# A nanobody against a CRM domain protein

The starting nanobody sat across a helix of its target and the neighbouring strand and loop, with CDR3 spanning them, CDR2 along the helix and CDR1 at the loop. The target was the CRM domain-containing protein from an endosymbiont of Galathealinum brachiosum. All structures here were modelled, so every effect on binding is a prediction rather than a measurement.

Target sequence: MPLSKPQMKHLVSLTHNLKAVIMIGQNGLTENILKELEIALDFHELVKIKIASGDKGTLNQIIEQLIHKTSAEKVKAIGKTLTLFRRNTQKPKIDLPKR

Starting nanobody, numbered sequentially rather than by an antibody scheme: QVQLQESGGGLVQAGGSLRLSCAASGTTSDIIAMGWYRQAPGKERELVAGIYLERYTIYADSVKGRFTISRDNAKNTVYLQMNSLKPEDTAVYYCAVSRYFSFLGSGEYLYWGQGTQVTVSS

Predicted complex (target, then binder):
């Protein structure tokens, strides 16, 4: 079920204090990074990713691939950081406001 | 700012068992992943096993069912129980830790131990 506007606003507010726990380096997006991102999303639901890729076009392609492959919601993308959210329906972690 | 101390390596006959330990000290409060890589002569360093936080484990296909990783967060120590050892398991085993979910990559976000030799004789 898609996030409501209040829910998205709440998630955005959480990104300010969120520490990046996924690093994508010069080798770009790999299958191993995707496996680890799946683990991180299941544990935390809200995950900040730092993408150290060089140019803007490559950065945008990586962002699009991450969203597509994880089916996560983009919460915030600024500079070389991306924050994704994906609900773990079996073990929810983040309290979301009412829809 | 993380120091790793490995122990438990040695010589063992095929079919035998060893248990590796690695204690982390220093700035350890934000360690997300701990685990083991190995490197045989003339080969690239490869993942053996990893444990994320307290319970999510990953294993190389070559060791599944034979090796078990575990972690004691109170002691900041990771263990590798190696059963049914084969000569192909002969390698230097390196403890590694990360502050990120970045254990499966090229190793650039890992702190490394000095390594401990495991030799499995036929």
């Amino acid at each position: 079920m898609p996030l409501s506007k209040p829910q998205m606003k709440h998630l955005v507010s959480l990104t300010h204090n969120l520490k990046a726990v996924i690093m994508i380096g010069q080798n770009g997006l790999t299958e191993n990074i995707l496996k680890e991102l799946e683990i991180a999303l299941d544990f935390h639901e809200l995950v900040k990713i730092k993408i150290a890729s060089g140019d803007k076009g490559t950065l945008n392609q990586i962002i699009e691939q991450l969203i597509h492959k994880t089916s996560a919601e983009k919460v915030k993308a600024i500079g070389k950081t991306l924050t994704l959210f994906r609900r773990n329906t079996q073990k929810p972690k983040i309290d979301l406001p009412k829809r | 700012q993380v120091q790793l101390q490995e122990s438990g390596g040695g010589l063992v006959q095929a079919g035998g068992s060893l248990r590796l330990s690695c204690a982390a000290s220093g700035t350890t409060s934000d360690i997300i992943a701990m685990g083991w890589y190995r490197q045989a002569p003339g080969k690239e360093r490869e993942l053996v096993a990893g444990i994320y936080l307290e319970r999510y484990t990953i294993y190389a296909d070559s060791v599944k069912g034979r090796f078990t990783i575990s972690r004691d967060n109170a002691k900041n120590t990771v263990y590798l129980q190696m059963n049914s050892l084969k000569p192909e398991d002969t390698a230097v085993y390196y403890c590694a830790v990360s502050r990120y979910f970045s254990f499966l990559g090229s190793g650039e976000y890992l702190y490394w131990g000095q390594g401990t030799q495991v030799t499995v004789s036929s």

In CDR3, Phe101 made a backbone hydrogen bond with target Val21 and lay against target Val21, Ile22, Ile39, Ala40 and His44. Binder Tyr100 and Tyr109 met target Met23, while binder Phe103 and Leu104 made backbone hydrogen bonds to target Glu36. CDR2 gathered around target Ile39 and Phe43, and Asp30 in CDR1 formed a salt bridge with target Lys19. Each round mutated the incumbent, the best design up to that point.

## CDR3 between strand and helix

Round 1 combined Phe101→Val with Ser102→Lys, and predicted binding was greatly reduced. The variant could not be placed reliably on the target. Valine may have been too short to replace the ring, or lysine awkward where serine had grazed target Met23 and Glu36.

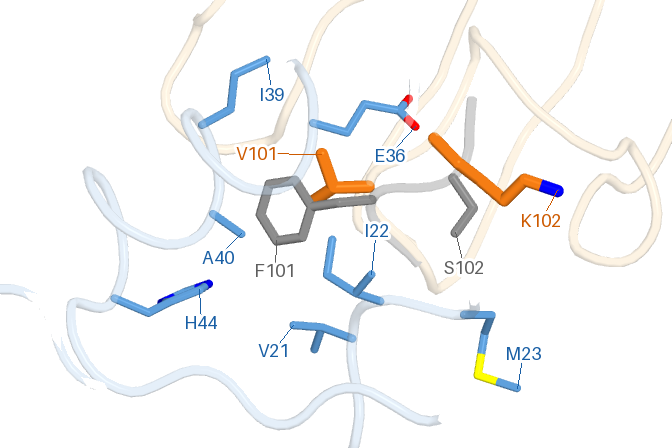
Phe101→Val and Ser102→Lys laid onto the earlier pose near target Val21, Glu36 and Ile39, with old side chains gray, new ones orange and target residues blue. The close-ups each come from a single predicted structure, whose polar contacts are dashed; the text counts only contacts that most of the models share.

In round 2, Tyr100→Leu with Phe103→Pro was expected to hurt badly. No convincing complex emerged. The tyrosine had covered target Val21 and Met23, and proline, which restricts the backbone and lacks an amide hydrogen, may have disrupted the bond from position 103 to target Glu36.

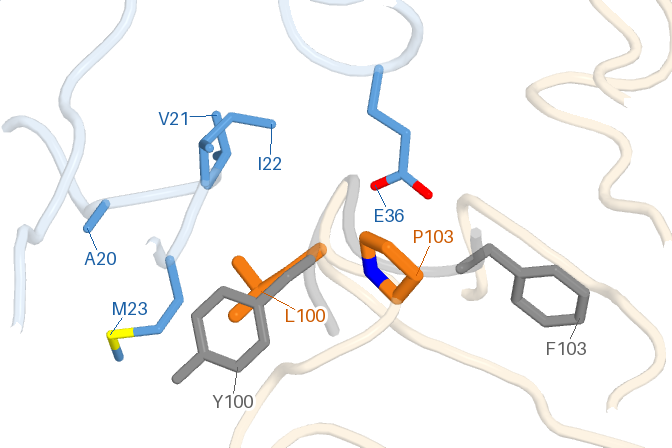
Tyr100→Leu and Phe103→Pro near target Val21, Met23 and Glu36.

Round 3 brought Ile58→Met and Phe101→Leu, and predicted binding improved. Leu101 kept the backbone bond to target Val21 and nestled against target Ile22, Glu36 and Ile39, while Met58 only brushed that isoleucine. Binder Tyr52 switched its hydrogen bond from target Glu36 to His44, which the phenylalanine had previously touched. A smaller hydrophobe may have let CDR2 settle differently, though neither mutation was tested alone. Both were carried forward.

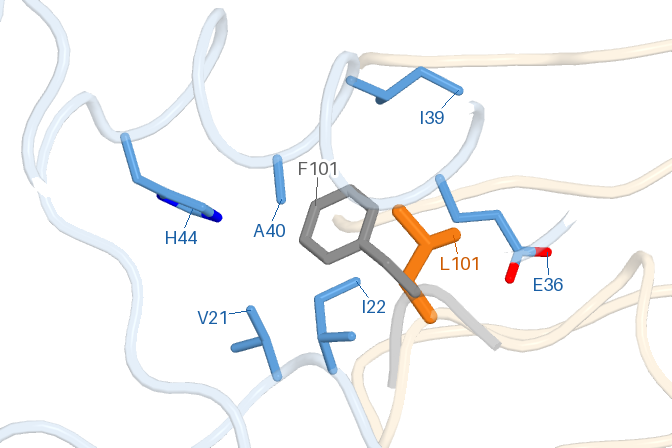
Phe101→Leu among target Val21, Ile22, Glu36, Ile39 and His44.

## CDR2 and the flanks of CDR3

Tyr52→Thr and Tyr56→Thr, in round 4, sharply reduced predicted binding. These CDR2 rings had covered target Ile39, Phe43 and His44, and the variant found no dependable pose. Threonine retains a hydroxyl but probably lacked the reach and surface to cover the helix.

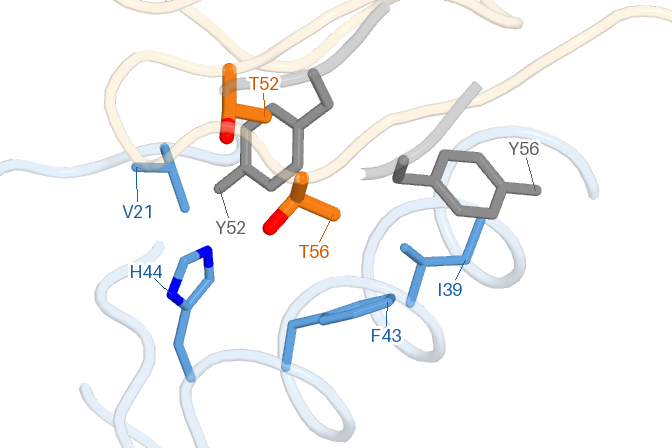
Tyr52→Thr and Tyr56→Thr near target Ile39, Phe43 and His44.

Round 5 tried Arg99→Phe, which was expected to hurt. Either side chain merely skimmed target Ala20, but the salt bridge from binder Asp30 to target Lys19 disappeared. That suggested an indirect role for this CDR3 arginine, perhaps in positioning CDR1.

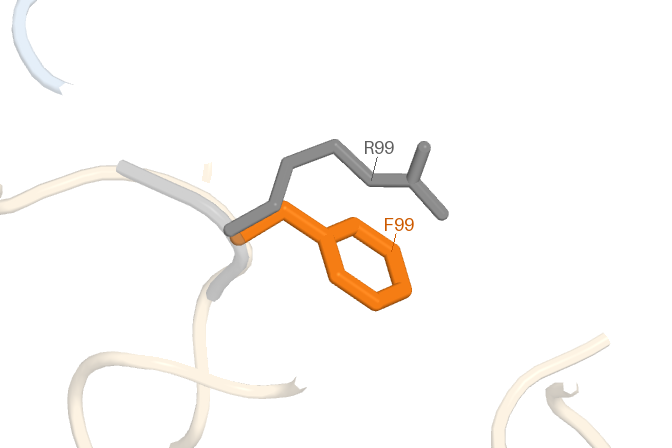
Arg99→Phe, with no target residue near enough to draw.

Predicted binding fell steeply in round 6, with Met58→Tyr and Tyr109→Trp. Tryptophan lay against target Met23 and Gly25 just as tyrosine had, and position 58 lost only a glancing touch on target Ile39. The contacts did not explain so large a drop.

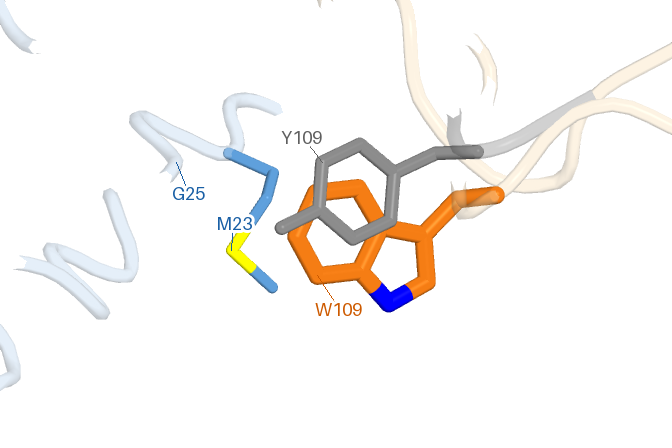
Tyr109→Trp beside target Met23 and Gly25.

Round 7, Leu53→Gly, reduced predicted binding. Only a faint contact with target His44 vanished, so the cost may also have come from glycine loosening the CDR2 backbone.

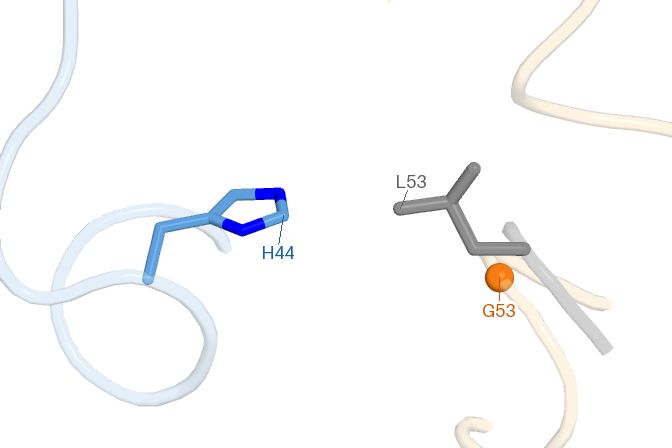
Leu53→Gly beside target His44.

Round 8 paired Tyr56→Phe with Tyr109→Val and was expected to hurt severely. Phe56 still met target Ile39 and also reached Phe43, but Val109 lost target Met23 and Gly25. Binder residues 103 and 104 also lost backbone bonds to target Glu36 and Asn32, respectively. Tyr109 may have braced CDR3, although the pairing left the blame uncertain.

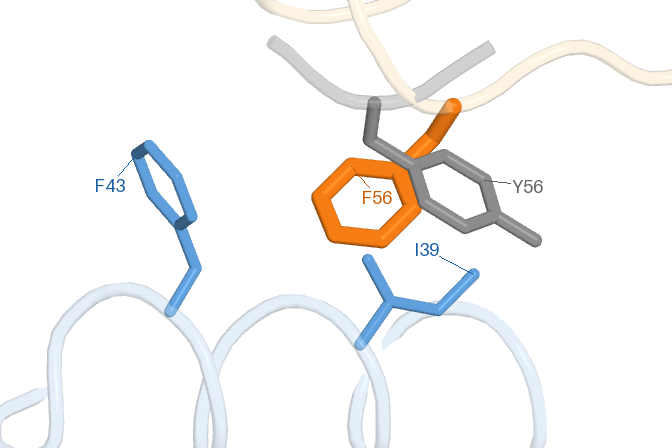
Tyr56→Phe beside target Ile39 and Phe43.

## The CDR3 tip and its neighbours

With Leu53→Gln and Phe103→His in round 9, predicted binding was far weaker. The model gave no trustworthy placement. Leu53 had only grazed target His44, and Phe103 had bonded to target Glu36 through its backbone, so these hydrophobic side chains may have supported loop shapes that the polar replacements could not.

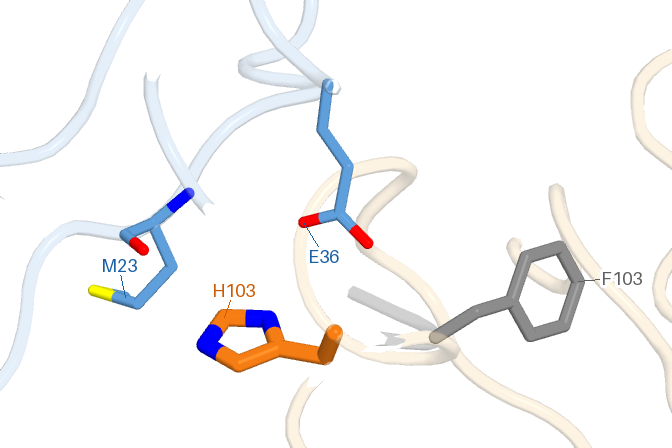
Phe103→His laid onto the earlier pose near target Met23 and Glu36.

Round 10 introduced Tyr100→Phe and Leu101→Gly, greatly reducing predicted binding. The complex was no longer well defined. Position 100 lost just a hydroxyl, whereas glycine removed the whole side chain that had rested on target Ile22, Glu36 and Ile39. That seemed the likelier cause, though it was not isolated.

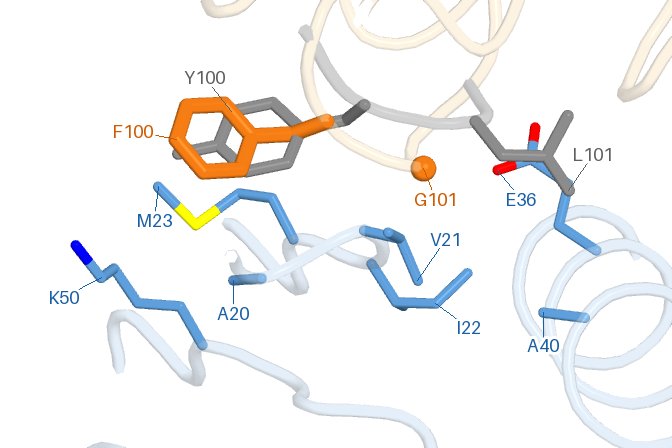
Tyr100→Phe and Leu101→Gly near target Val21, Ile22, Met23 and Glu36.

Leu104→Val alone, in round 11, was expected to hurt a great deal. Leucine had lain along target Asn32, Lys35 and Glu36, with backbone bonds to Asn32 and Glu36, and valine held no lasting contact. Being shorter and branched next to the backbone, it probably could not sit the same way against the helix.

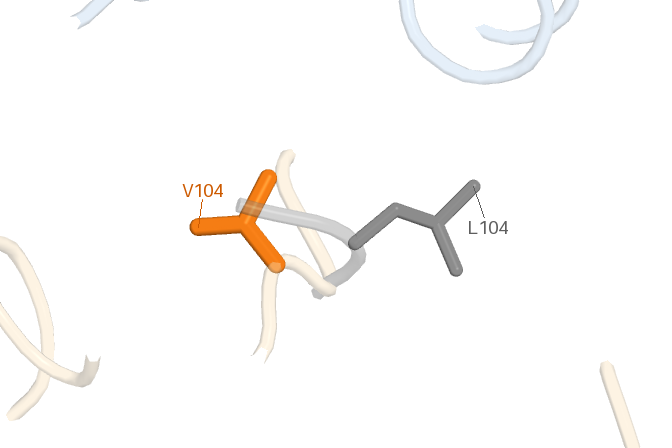
Leu104→Val with the old binder laid onto the new pose and no target residue near enough to draw.

Round 12 made Arg55→Gly and Leu104→Lys, and predicted binding dropped heavily. No reliable pose remained. Glycine removed the side chain that had leaned on target Phe43, while lysine would have brought a positive charge near target Lys35. Either could have contributed.

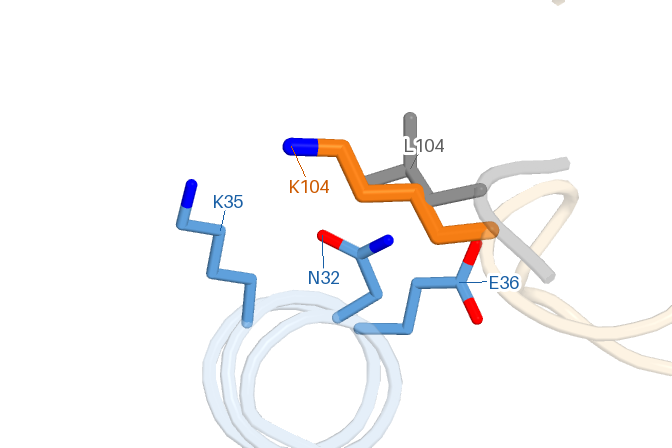
Leu104→Lys laid onto the earlier pose near target Asn32, Lys35 and Glu36.

## The patches around target Val21 and Phe43

In round 13, Asp30→Glu with Tyr100→Trp reduced predicted binding. The larger ring added target Ile22 and Lys50 to its contacts, but the longer acid lost the salt bridge to target Lys19. Either the extra packing failed to repay that loss, or tryptophan itself fitted less well.

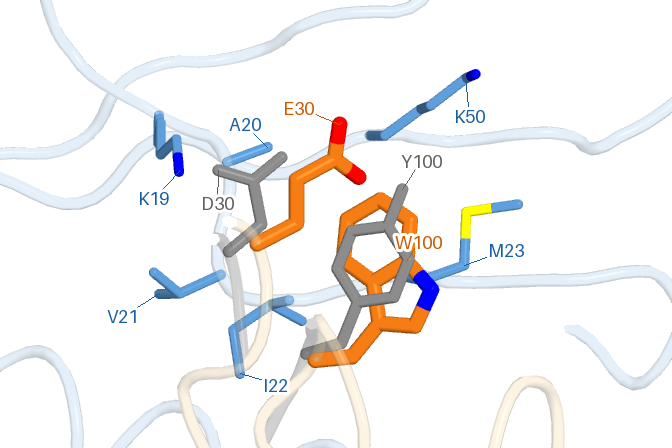
Tyr100→Trp and Asp30→Glu near target Lys19, Val21, Met23 and Lys50.

Arg55→Tyr and Tyr100→Phe left predicted binding essentially unchanged in round 14. Tyr55 let go of target Phe43, while Phe100 kept target Ala20, Val21 and Met23 and added Ile22. The hydroxyl at 100 looked dispensable, unless opposing effects had cancelled. The incumbent stayed.

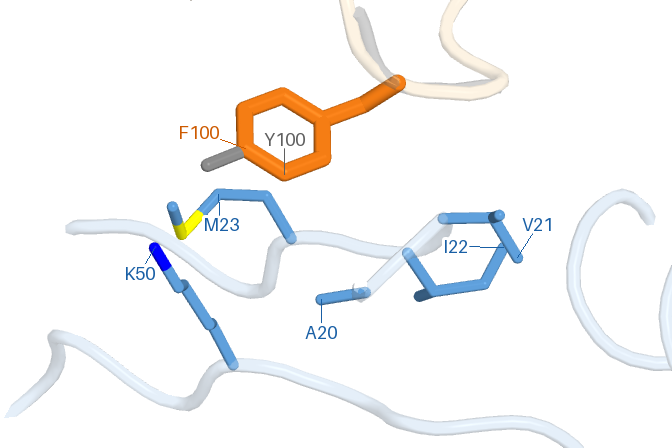
Tyr100→Phe beside target Ala20, Val21, Ile22 and Met23.

Round 15 tested Arg55→Leu, which was expected to help. Like the arginine, leucine rested on target Phe43. A compact hydrophobe plausibly suited that aromatic ring better than a long, charged chain, while keeping a contact that tyrosine had missed. This variant became the incumbent.

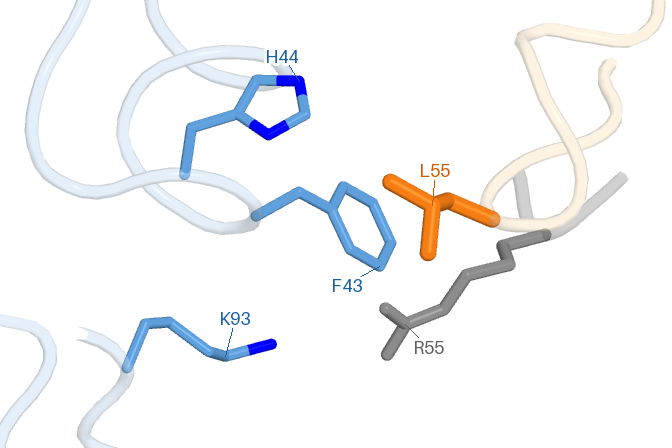
Arg55→Leu near target Phe43, His44 and Lys93.

Ser102→Tyr, in round 16, lowered predicted binding. Tyrosine made the same marginal contact with target Glu36 as serine. The added bulk gained nothing at the interface, and the contacts gave no clear reason for the loss.

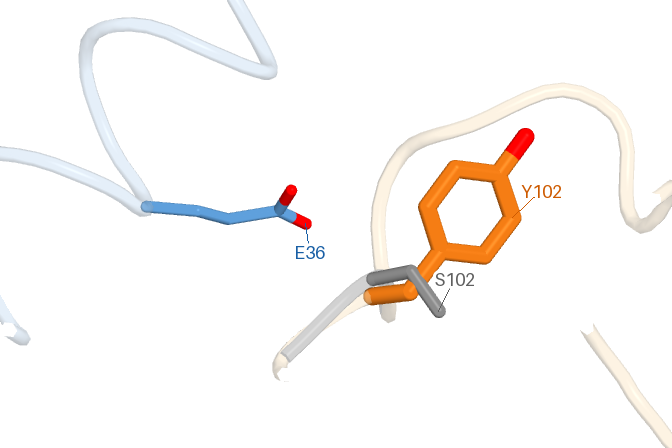
Ser102→Tyr beside target Glu36.

Round 17 joined Ile32→Leu to Tyr100→Phe, and predicted binding was strongly reduced. Leu32 in CDR1 still met target Val21, and Phe100 lost only target Ile22, little to account for such a fall. Since phenylalanine had seemed tolerable in round 14, suspicion fell on the altered branching at 32, without proof.

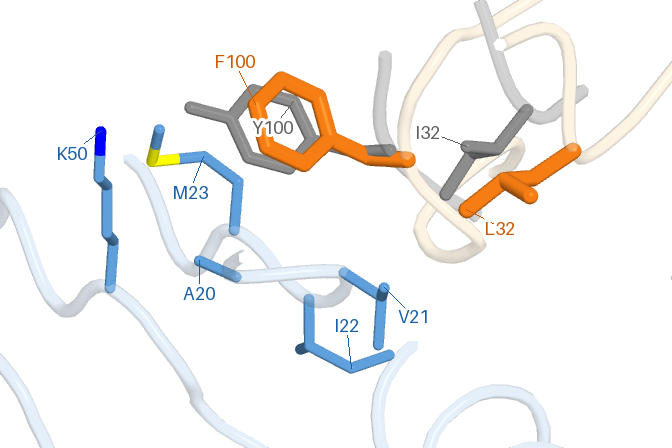
Tyr100→Phe and Ile32→Leu near target Val21, Ile22 and Met23.

In round 18, Tyr52→Thr with Leu53→Tyr was expected to hurt greatly. The nanobody had no well-supported placement. Threonine probably could not reach target His44, which Tyr52 had both hydrogen-bonded and pressed against. This echoed round 4, but each time another mutation came along.

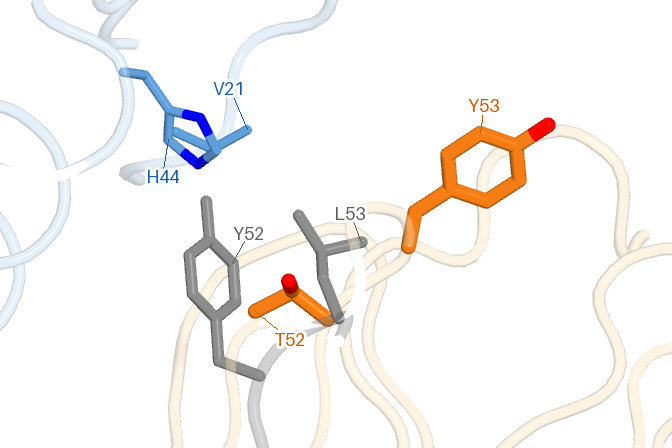
Tyr52→Thr and Leu53→Tyr near target Val21 and His44.

## The whole interface

The best design was the one from round 15, carrying Ile58→Met, Phe101→Leu and Arg55→Leu. Its predicted binding was much improved over the start, and its interface was modelled with confidence.

Final sequence: QVQLQESGGGLVQAGGSLRLSCAASGTTSDIIAMGWYRQAPGKERELVAGIYLELYTMYADSVKGRFTISRDNAKNTVYLQMNSLKPEDTAVYYCAVSRYLSFLGSGEYLYWGQGTQVTVSS

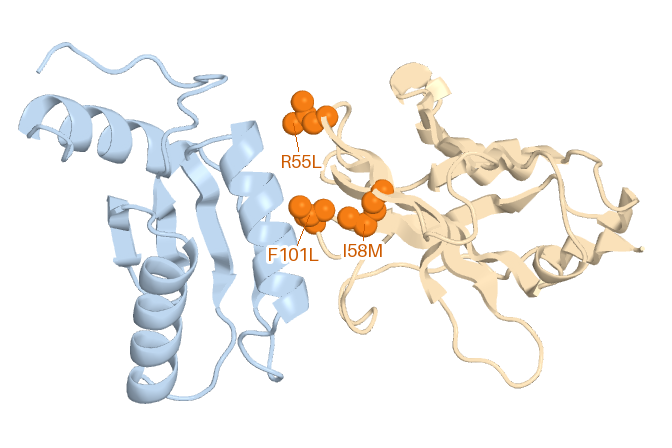
The final complex, with the target pale blue, the binder pale orange and side chains that differ from the start as orange spheres.

Against this target, the predictions favored hydrophobic packing held in register by backbone hydrogen bonds from CDR3 to target Val21, Asn32 and Glu36. They preferred leucine at binder position 101 between strand and helix, leucine at 104 along the helix, and a small serine at 102, with Phe103 retained. Over target Met23 they favored tyrosine at 109 and tyrosine, or possibly phenylalanine, at 100.

In CDR2, the favored arrangement put Tyr52 on target His44, Leu55 on target Phe43 and an aromatic ring at 56 on target Ile39. In CDR1, it kept Asp30 paired with target Lys19 and Ile32 against target Val21.

The predictions disfavored variants that cut these packing residues down to glycine, valine or threonine, or put proline or lysine into the CDR3 tip, although most such changes came in pairs. Larger rings brought no predicted gain, and even lightly touching binder residues such as Leu53 and Arg99 could be costly to replace.